How does a small protein grip a surface that offers both the backbone of an exposed strand, lined with aromatic side chains, and a neighboring patch rich in arginine and lysine? Polar groups that give up water need new partners, while nonpolar ones need a close fit. That is the problem posed by this site on a DUF922 domain-containing protein from Christiangramia.

Here is the target: MKKVFLVLFFFGISHIGCAQENRKIEWADIDRLSWQNFEASPDHSIDFSANTNSGMSYSWNYSTSTGKPELTHEVKSNFYPDLSWVKDVNNPAYLLAHEQLHFDITELHARKLRKRLAEYEIGRRIRHDLKKLYNITEAERVAMQNRFDEETSHSENKEAEVLWRKFVASKLAEYEDFAL

And here is our starting minibinder, 67 residues long: MSDEDARKALEGELKLFSINANVEGDKFTFKIKSPPLTDEEKQILIDVMVDDDMSEDELANFLEALQ

Folding the sequences together gives this model.
Amino acid sequence: MKKVFLVLFFFGISHIGCAQENRKIEWADIDRLSWQNFEASPDHSIDFSANTNSGMSYSWNYSTSTGKPELTHEVKSNFYPDLSWVKDVNNPAYLLAHEQLHFDITELHARKLRKRLAEYEIGRRIRHDLKKLYNITEAERVAMQNRFDEETSHSENKEAEVLWRKFVASKLAEYEDFAL
Amino acid sequence: MSDEDARKALEGELKLFSINANVEGDKFTFKIKSPPLTDEEKQILIDVMVDDDMSEDELANFLEALQ
Repeated sequence: MKKVFLVLFFFGISHIGCAQENRKIEWADIDRLSWQNFEASPDHSIDFSANTNSGMSYSWNYSTSTGKPELTHEVKSNFYPDLSWVKDVNNPAYLLAHEQLHFDITELHARKLRKRLAEYEIGRRIRHDLKKLYNITEAERVAMQNRFDEETSHSENKEAEVLWRKFVASKLAEYEDFAL
Repeated sequence: MSDEDARKALEGELKLFSINANVEGDKFTFKIKSPPLTDEEKQILIDVMVDDDMSEDELANFLEALQ
């Protein structure tokens, strides 16, 4: 009632179109990233040599059309080329592997979310419940992304990179049943 | 309407009903497929779908889908 009344006064206004939907590459659709996929202009105010912009998207459908409640859902792991950038490629294979691992961490969390959604039983507030599962998983993804960069000193600790590569590969294998 | 009443209404009283949501970043799309909804049926969907954690953009998209 509170926000519903206010939004009714906005009904009929064309919703604000951001720029055209960002082009995306799904993790399931490629073997690995290449530097050609990093299309954005570098942010020279930041010390990082590259930046991966990736995230999860999800959808769900609730239907009574068959005579009983049915819920389906889908989660995608997305890389956004026009939001991702690289400054210089003085060690392109090593740096590219670091950026690839950022995308792999996003896929790991997409798999975790798929598992949580597969275990979800239809509750009384489907939108709320699914948003909560997404928010919990997203918080975990952000935390792991930050820890990865902290422990590897943003690609500069090669020993930590090896450990992280093995760790993420092991976690992806653990969730192999939830790959697309 | 209580959460129990809303759940009961959604599960048993809305026939030939489908709702789809797509969420990517700040972008939200809701689509509803059903026979024409009465004002009471629209209110049931509002009571089920809308709560304090819904952003203004989410709510606007949902209310547009109800039309």

Every structure and outcome we discuss is computed, by predicting the complex and assessing its interface, and none is measured. In the starting model, the binder's first strand pairs with the target's along Y58, W60 and Y62, while acidic binder residues face the target's R125, R127 and K131. Each round makes replacements in the best binder so far, which we call the template.

Begin with L to N at position 16, a loop residue that only grazes the target's T64 and S65. Suppose I claim this makes a better binder: do you agree? You should, since it is predicted to bind better, and it becomes the template. The asparagine grazes the same residues, so contacts don't explain the gain. Perhaps a polar side chain suits this loop better.

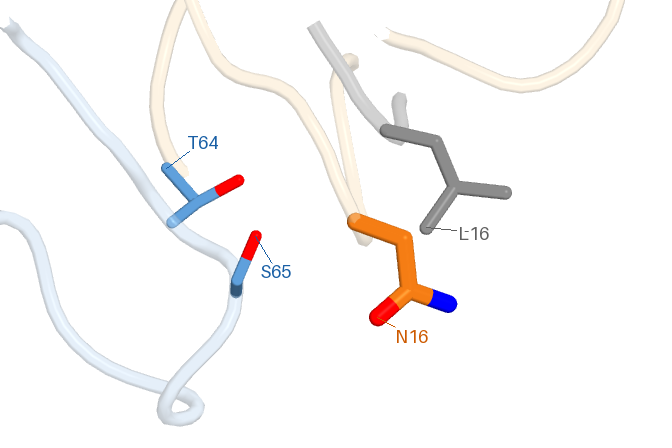
L to N at position 16 beside target T64 and S65, with the old side chain gray, the new one orange and target residues blue. Dashes in these pictures mark polar contacts in a single prediction; the text counts only contacts that most of the models share.

Now take D to G at position 3, in the first helix, where the aspartate rests against the target's R124. Which way does affinity move? Neither way, by the prediction, and the template stays. Glycine hardly reaches R124, which suggests that the original contact contributes little.

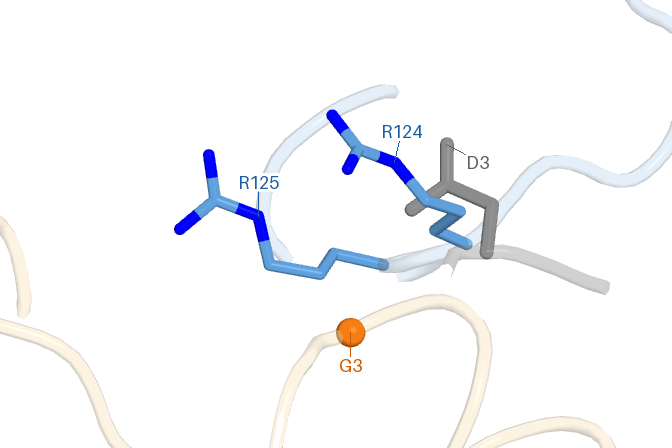
D to G at position 3 near target R124 and R125, with the old binder laid onto the new pose.

Further along that helix, a leucine lies against the target's Y62. Would L to V at position 10 be preferred over the template? No, neither is predicted to bind better, so we keep leucine. Valine still meets Y62, and the smaller hydrophobic group apparently serves as well.

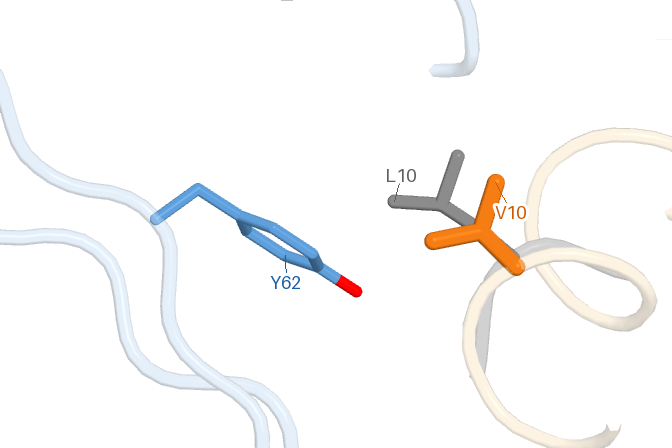
L to V at position 10, shown with target Y62.

On the binder's first strand, N20 hydrogen bonds to the backbone of the target's W60. With N to Q at position 20, would the binder hold on more firmly? No, the modelled grip is about as firm as before, and the template stands. The longer amide loses that bond and only brushes W60 and N61. Elsewhere, binder I19 loses a backbone bond to target N61 while binder D3 gains a salt bridge to target R125, so the changes may cancel.

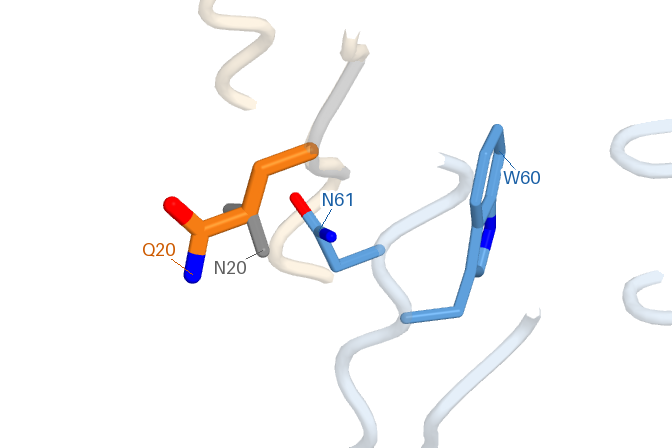
N to Q at position 20, shown with target W60 and N61.

Consider N to T at position 22, M to L at position 49 and S to D at position 55. The asparagine touches target S59, the methionine nestles against target W60 and R127, and the serine has no steady partner. Would you agree that this variant binds better? The prediction disagrees: it binds worse, and we set it aside. Threonine keeps the S59 contact and aspartate finds no partner, but leucine retains only a backbone hydrogen bond to R127. The lost packing is a plausible cause, though this round cannot separate the replacements.

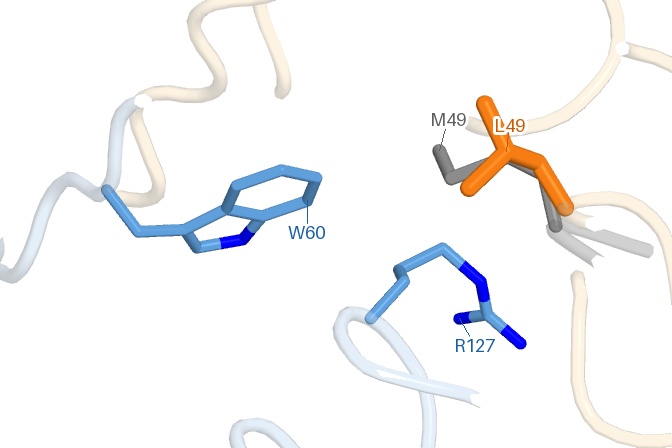
M to L at position 49, shown with target W60 and R127.

The binder's E24 lies against the target's K24, S57 and Y80, forming a salt bridge with the lysine and a hydrogen bond with the tyrosine. Where does E to K at position 24 send affinity? Sharply downward, in the prediction, so glutamate stays. The new lysine still touches S57, but both polar interactions vanish and its positive charge sits close to the target's K24. Repulsion is a likely contributor.

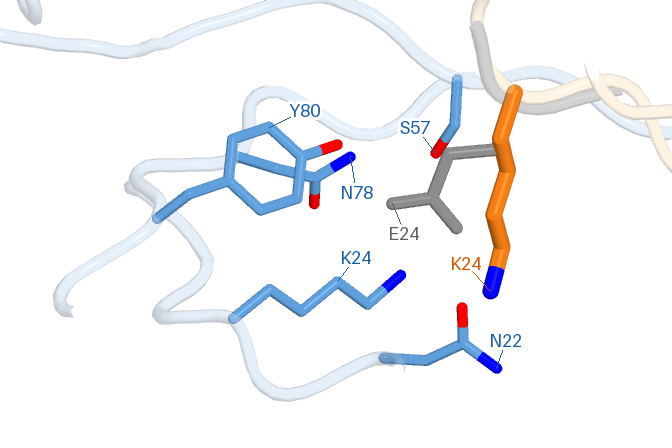
E to K at position 24, with target residues including K24, S57 and Y80.

Back in the first helix, a glutamate leans on the target's P69. Would you prefer E to L at position 11 to the template? Yes, it is predicted to bind better, and we carry it forward. The leucine settles against target Y62, while binder L10 gives up its own contact with that ring. A nonpolar side chain probably covers the aromatic surface at little cost in shedding water.

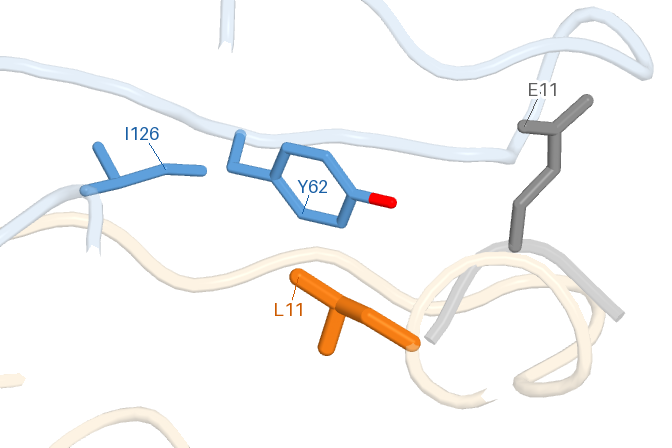
E to L at position 11 near target Y62 and I126, with the old binder laid onto the new pose.

Return to the methionine that fits against target W60 and R127. With M to L at position 49 alone, would the hold be firmer? No, it is computed to be less firm, and methionine stays. Again the backbone bond to R127 survives while packing against both residues disappears, and now the replacement is isolated. Methionine's longer, flexible chain seems to reach a surface that branched leucine misses.

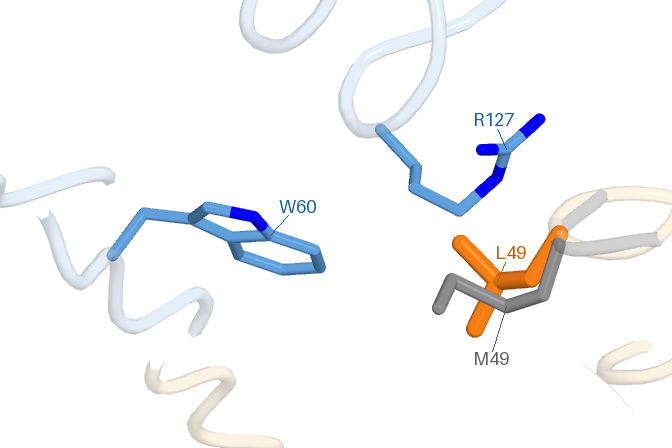
M to L at position 49 near target W60 and R127, with the old binder laid onto the new pose.

Next come V to L at position 23, F to Y at position 30 and E to Q at position 58. The valine pairs with and lies against target Y58, the phenylalanine touches target R127, and the glutamate forms salt bridges with target R127 and K131. If I call this a better binder, do you agree? You should not: predicted binding is far worse, and the template is unchanged. Leucine keeps its Y58 contacts and adds target Y134, and tyrosine hydrogen bonds to R127, but glutamine makes no lasting contact. Losing the salt bridges is a reasonable explanation, though not an isolated one.

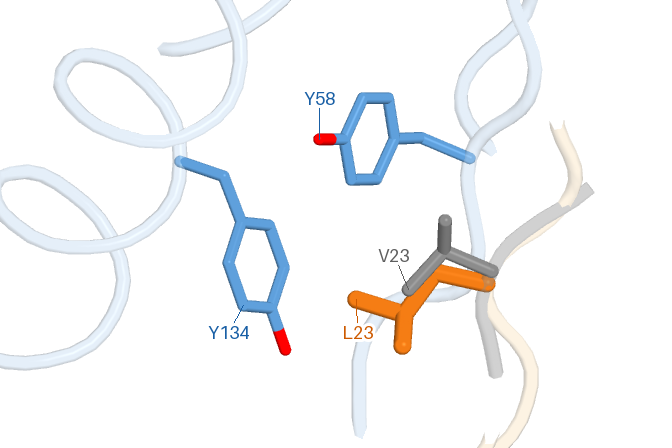
V to L at position 23, shown with target Y58 and Y134.

Try A to F at position 9, L to E at position 11 and F to A at position 28. Of the old residues, only the leucine steadily touches the target, at Y62. In which direction does affinity shift? Upward, says the prediction, and this becomes the template. The new F9 lies against target Y62 and I126 and makes a backbone hydrogen bond to Y62. The restored E11 only skims target P69, and A28 has no partner. The helix also engages differently: binder D3 and A6 meet target R124 as binder R7 leaves it, and binder L10 reaches target I122. Phenylalanine may be taking over the job of covering Y62, but the credit belongs to the set.

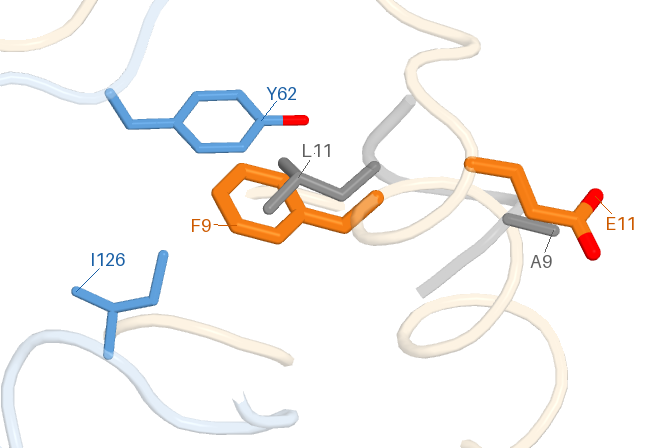
A to F at position 9 and L to E at position 11 near target Y62 and I126, with the old binder laid onto the new pose.

What about L to K at position 10, V to P at position 48 and M to Q at position 54? The leucine now covers target I122, G123 and R124, the valine skims target R124 and R125, and the methionine rests on target R127. Is this variant preferable? No, the template is predicted to bind far better, and we keep it. Lysine retains only G123, proline makes glancing contacts, and glutamine hydrogen bonds to R127. Binder M49 also loses target W60, and binder D51 its salt bridge to R127. Proline may distort the second helix, and lysine probably suits this positive neighborhood poorly.

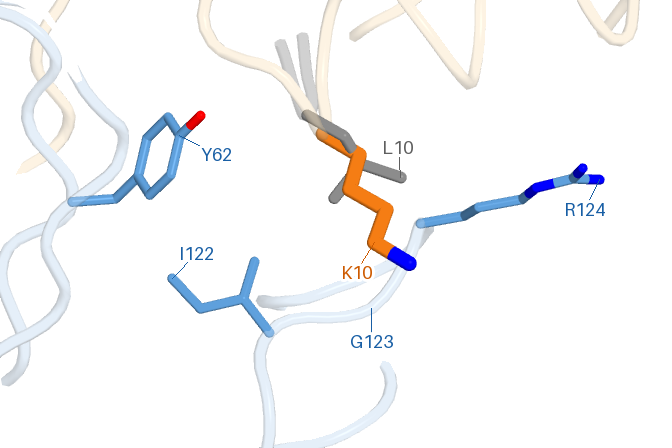
L to K at position 10, shown with target Y62, I122, G123 and R124.

Turn to the loops, with N to S at position 16, G to V at position 25 and D to Y at position 53. The asparagine has a backbone bond to target T64, and the glycine grazes target M56 and Y134. The aspartate makes a salt bridge to target R127 and hydrogen bonds to H128 and K131. Would the binder grip more firmly? No, far less firmly in the model, so none is kept. The new residues make only faint contacts, the pose shifts, and binder F9 loses target I126. Removing the aspartate's network is a likely cause, although replacing a flexible glycine could also matter.

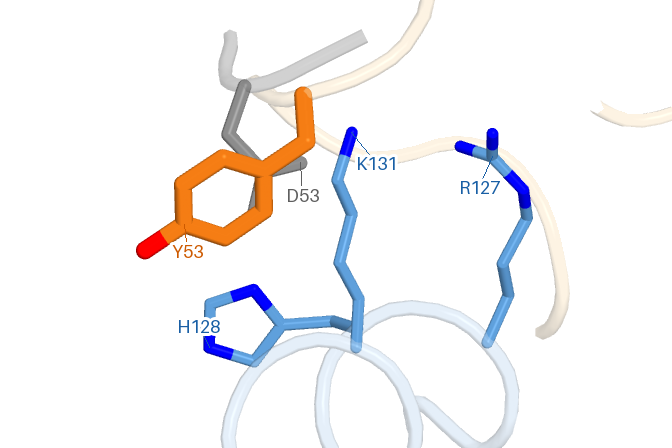
D to Y at position 53, shown with target R127, H128 and K131.

Now combine E to D at position 24, F to Y at position 30 and D to R at position 51. On the target, the glutamate engages K24, S57 and Y80, the phenylalanine touches R127, and the aspartate pairs with R125 and R127 and bonds to H128. A better binder: agree or disagree? Disagree; it is expected to bind worse, and the template holds. Positions 24 and 30 keep their main partners, but the arginine loses the salt bridges and puts a positive charge beside R125. That reversal may explain the drop, though binder F9 also leaves target Y62.

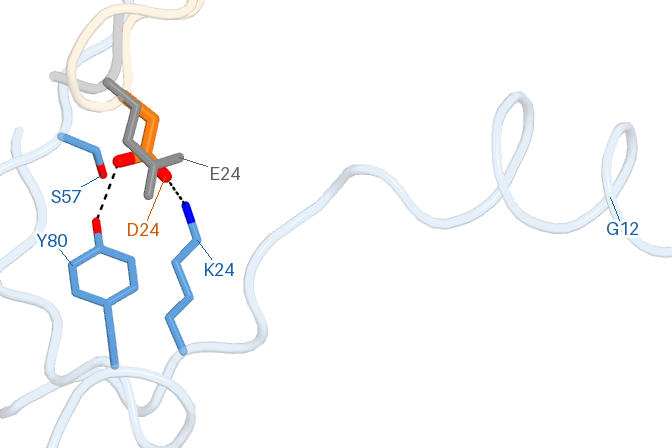
E to D at position 24, with target residues including K24, S57 and Y80.

Take E to Y at position 11, N to S at position 20 and M to F at position 49. The glutamate brushes target P69, the asparagine brushes target W60 and N61, and the methionine fits against target W60 and R127. Does affinity rise, fall or stay put? It is predicted to fall, so we keep the template. Tyrosine gains contacts with target P69 and I122, and serine bonds to N61. However, F49 no longer packs against R127, and binder F9 loses target Y62 and I126. The new contacts seem not to repay those lost.

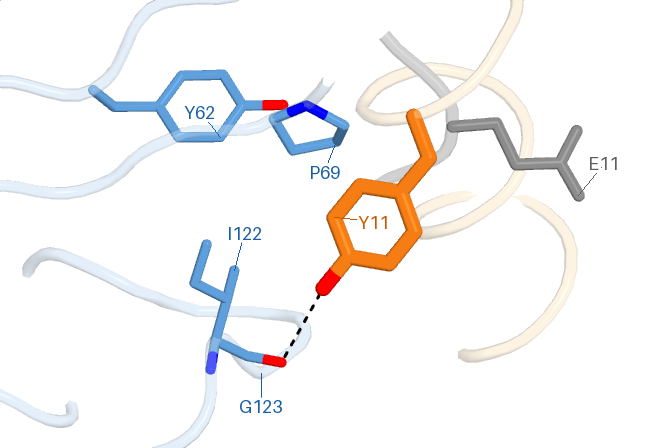
E to Y at position 11, shown with target Y62, P69, I122 and G123.

Consider I to W at position 19, A to M at position 21 and E to V at position 58. The isoleucine sits against target W60 and Y62, the alanine against W60, and the glutamate pairs with target R127 and K131. Would this variant be favored? No, the template's computed binding is far better, and it stays. The larger strand residues keep their backbone pairing and methionine reaches R127, but tryptophan loses the packing against Y62, valine has no partner, and the pose shifts. Crowding and lost charge pairing may both contribute.

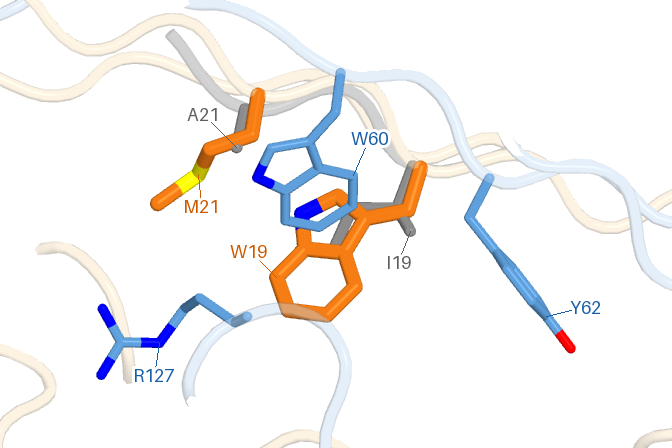
I to W at position 19 and A to M at position 21, shown with target W60, Y62 and R127.

Look again at the glutamate that engages target K24, S57 and Y80. With E to S at position 24, would the hold be firmer? No, it is predicted to be about as firm, and the template stays. Serine hardly touches S57 and Y80 and makes no salt bridge. Those interactions therefore look dispensable, which suggests that lysine's earlier penalty comes mainly from bringing in a positive charge.

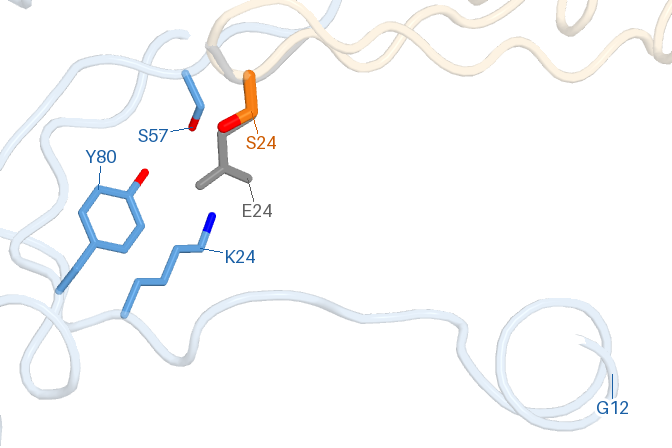
E to S at position 24, with target residues including K24, S57 and Y80.

Now take F to L at position 9, N to Q at position 20 and V to M at position 48. On the target, the phenylalanine engages Y62 and I126, the asparagine grazes W60 and N61, and the valine grazes R124 and R125. Do you accept the claim that this binds better? The prediction says it binds worse, so it is not kept. Leucine has no steady contact, the other replacements touch only lightly, and binder L10 loses target R124. Since glutamine at position 20 makes little difference on an earlier template, the missing ring is the likeliest cause, though not a proven one.

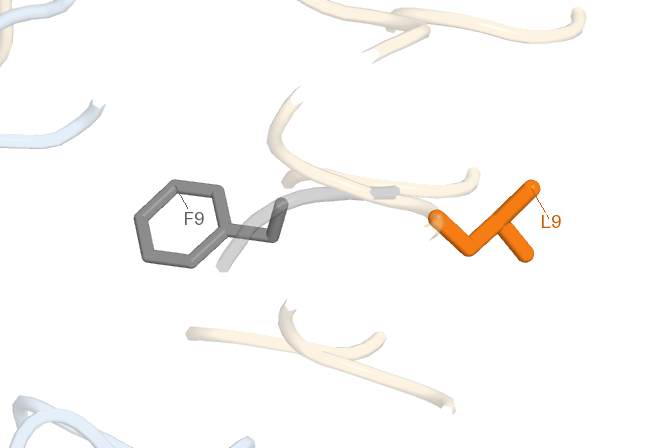
F to L at position 9, with the old binder laid onto the new pose and no target residue close enough to be drawn.

The best design overall thus carries A to F at position 9, L to N at position 16 and F to A at position 28, with position 11 back at glutamate. It is predicted to bind far better than the start, and its interface is modelled with confidence.

Its sequence is: MSDEDARKFLEGELKNFSINANVEGDKATFKIKSPPLTDEEKQILIDVMVDDDMSEDELANFLEALQ

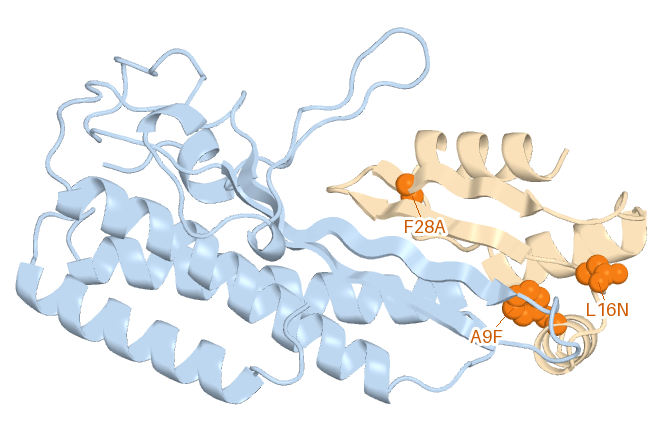
The whole final complex, with the target pale blue, the binder pale orange and side chains that differ from the start as orange spheres.

So what does this target want? The predictions favor a binder strand that pairs with the target's through I19, A21 and V23, laying modest nonpolar side chains against the target's aromatics. They favor hydrophobic cover for target Y62 from the first helix, by leucine at position 11 or, in the best design, phenylalanine at position 9, with a nonpolar neighbor at position 10. They prefer asparagine to leucine at position 16. Around target R127, they favor methionine at binder position 49 and acidic residues at positions 51, 53 and 58.

And what do they disfavor? Single replacements argue against lysine at position 24, where glutamate and serine both serve, and against leucine at position 49. Less certainly, because the evidence comes from combined replacements, the predictions also argue against removing or reversing the acidic cluster, enlarging the strand's nonpolar side chains, and placing lysine at position 10 or proline in the second helix.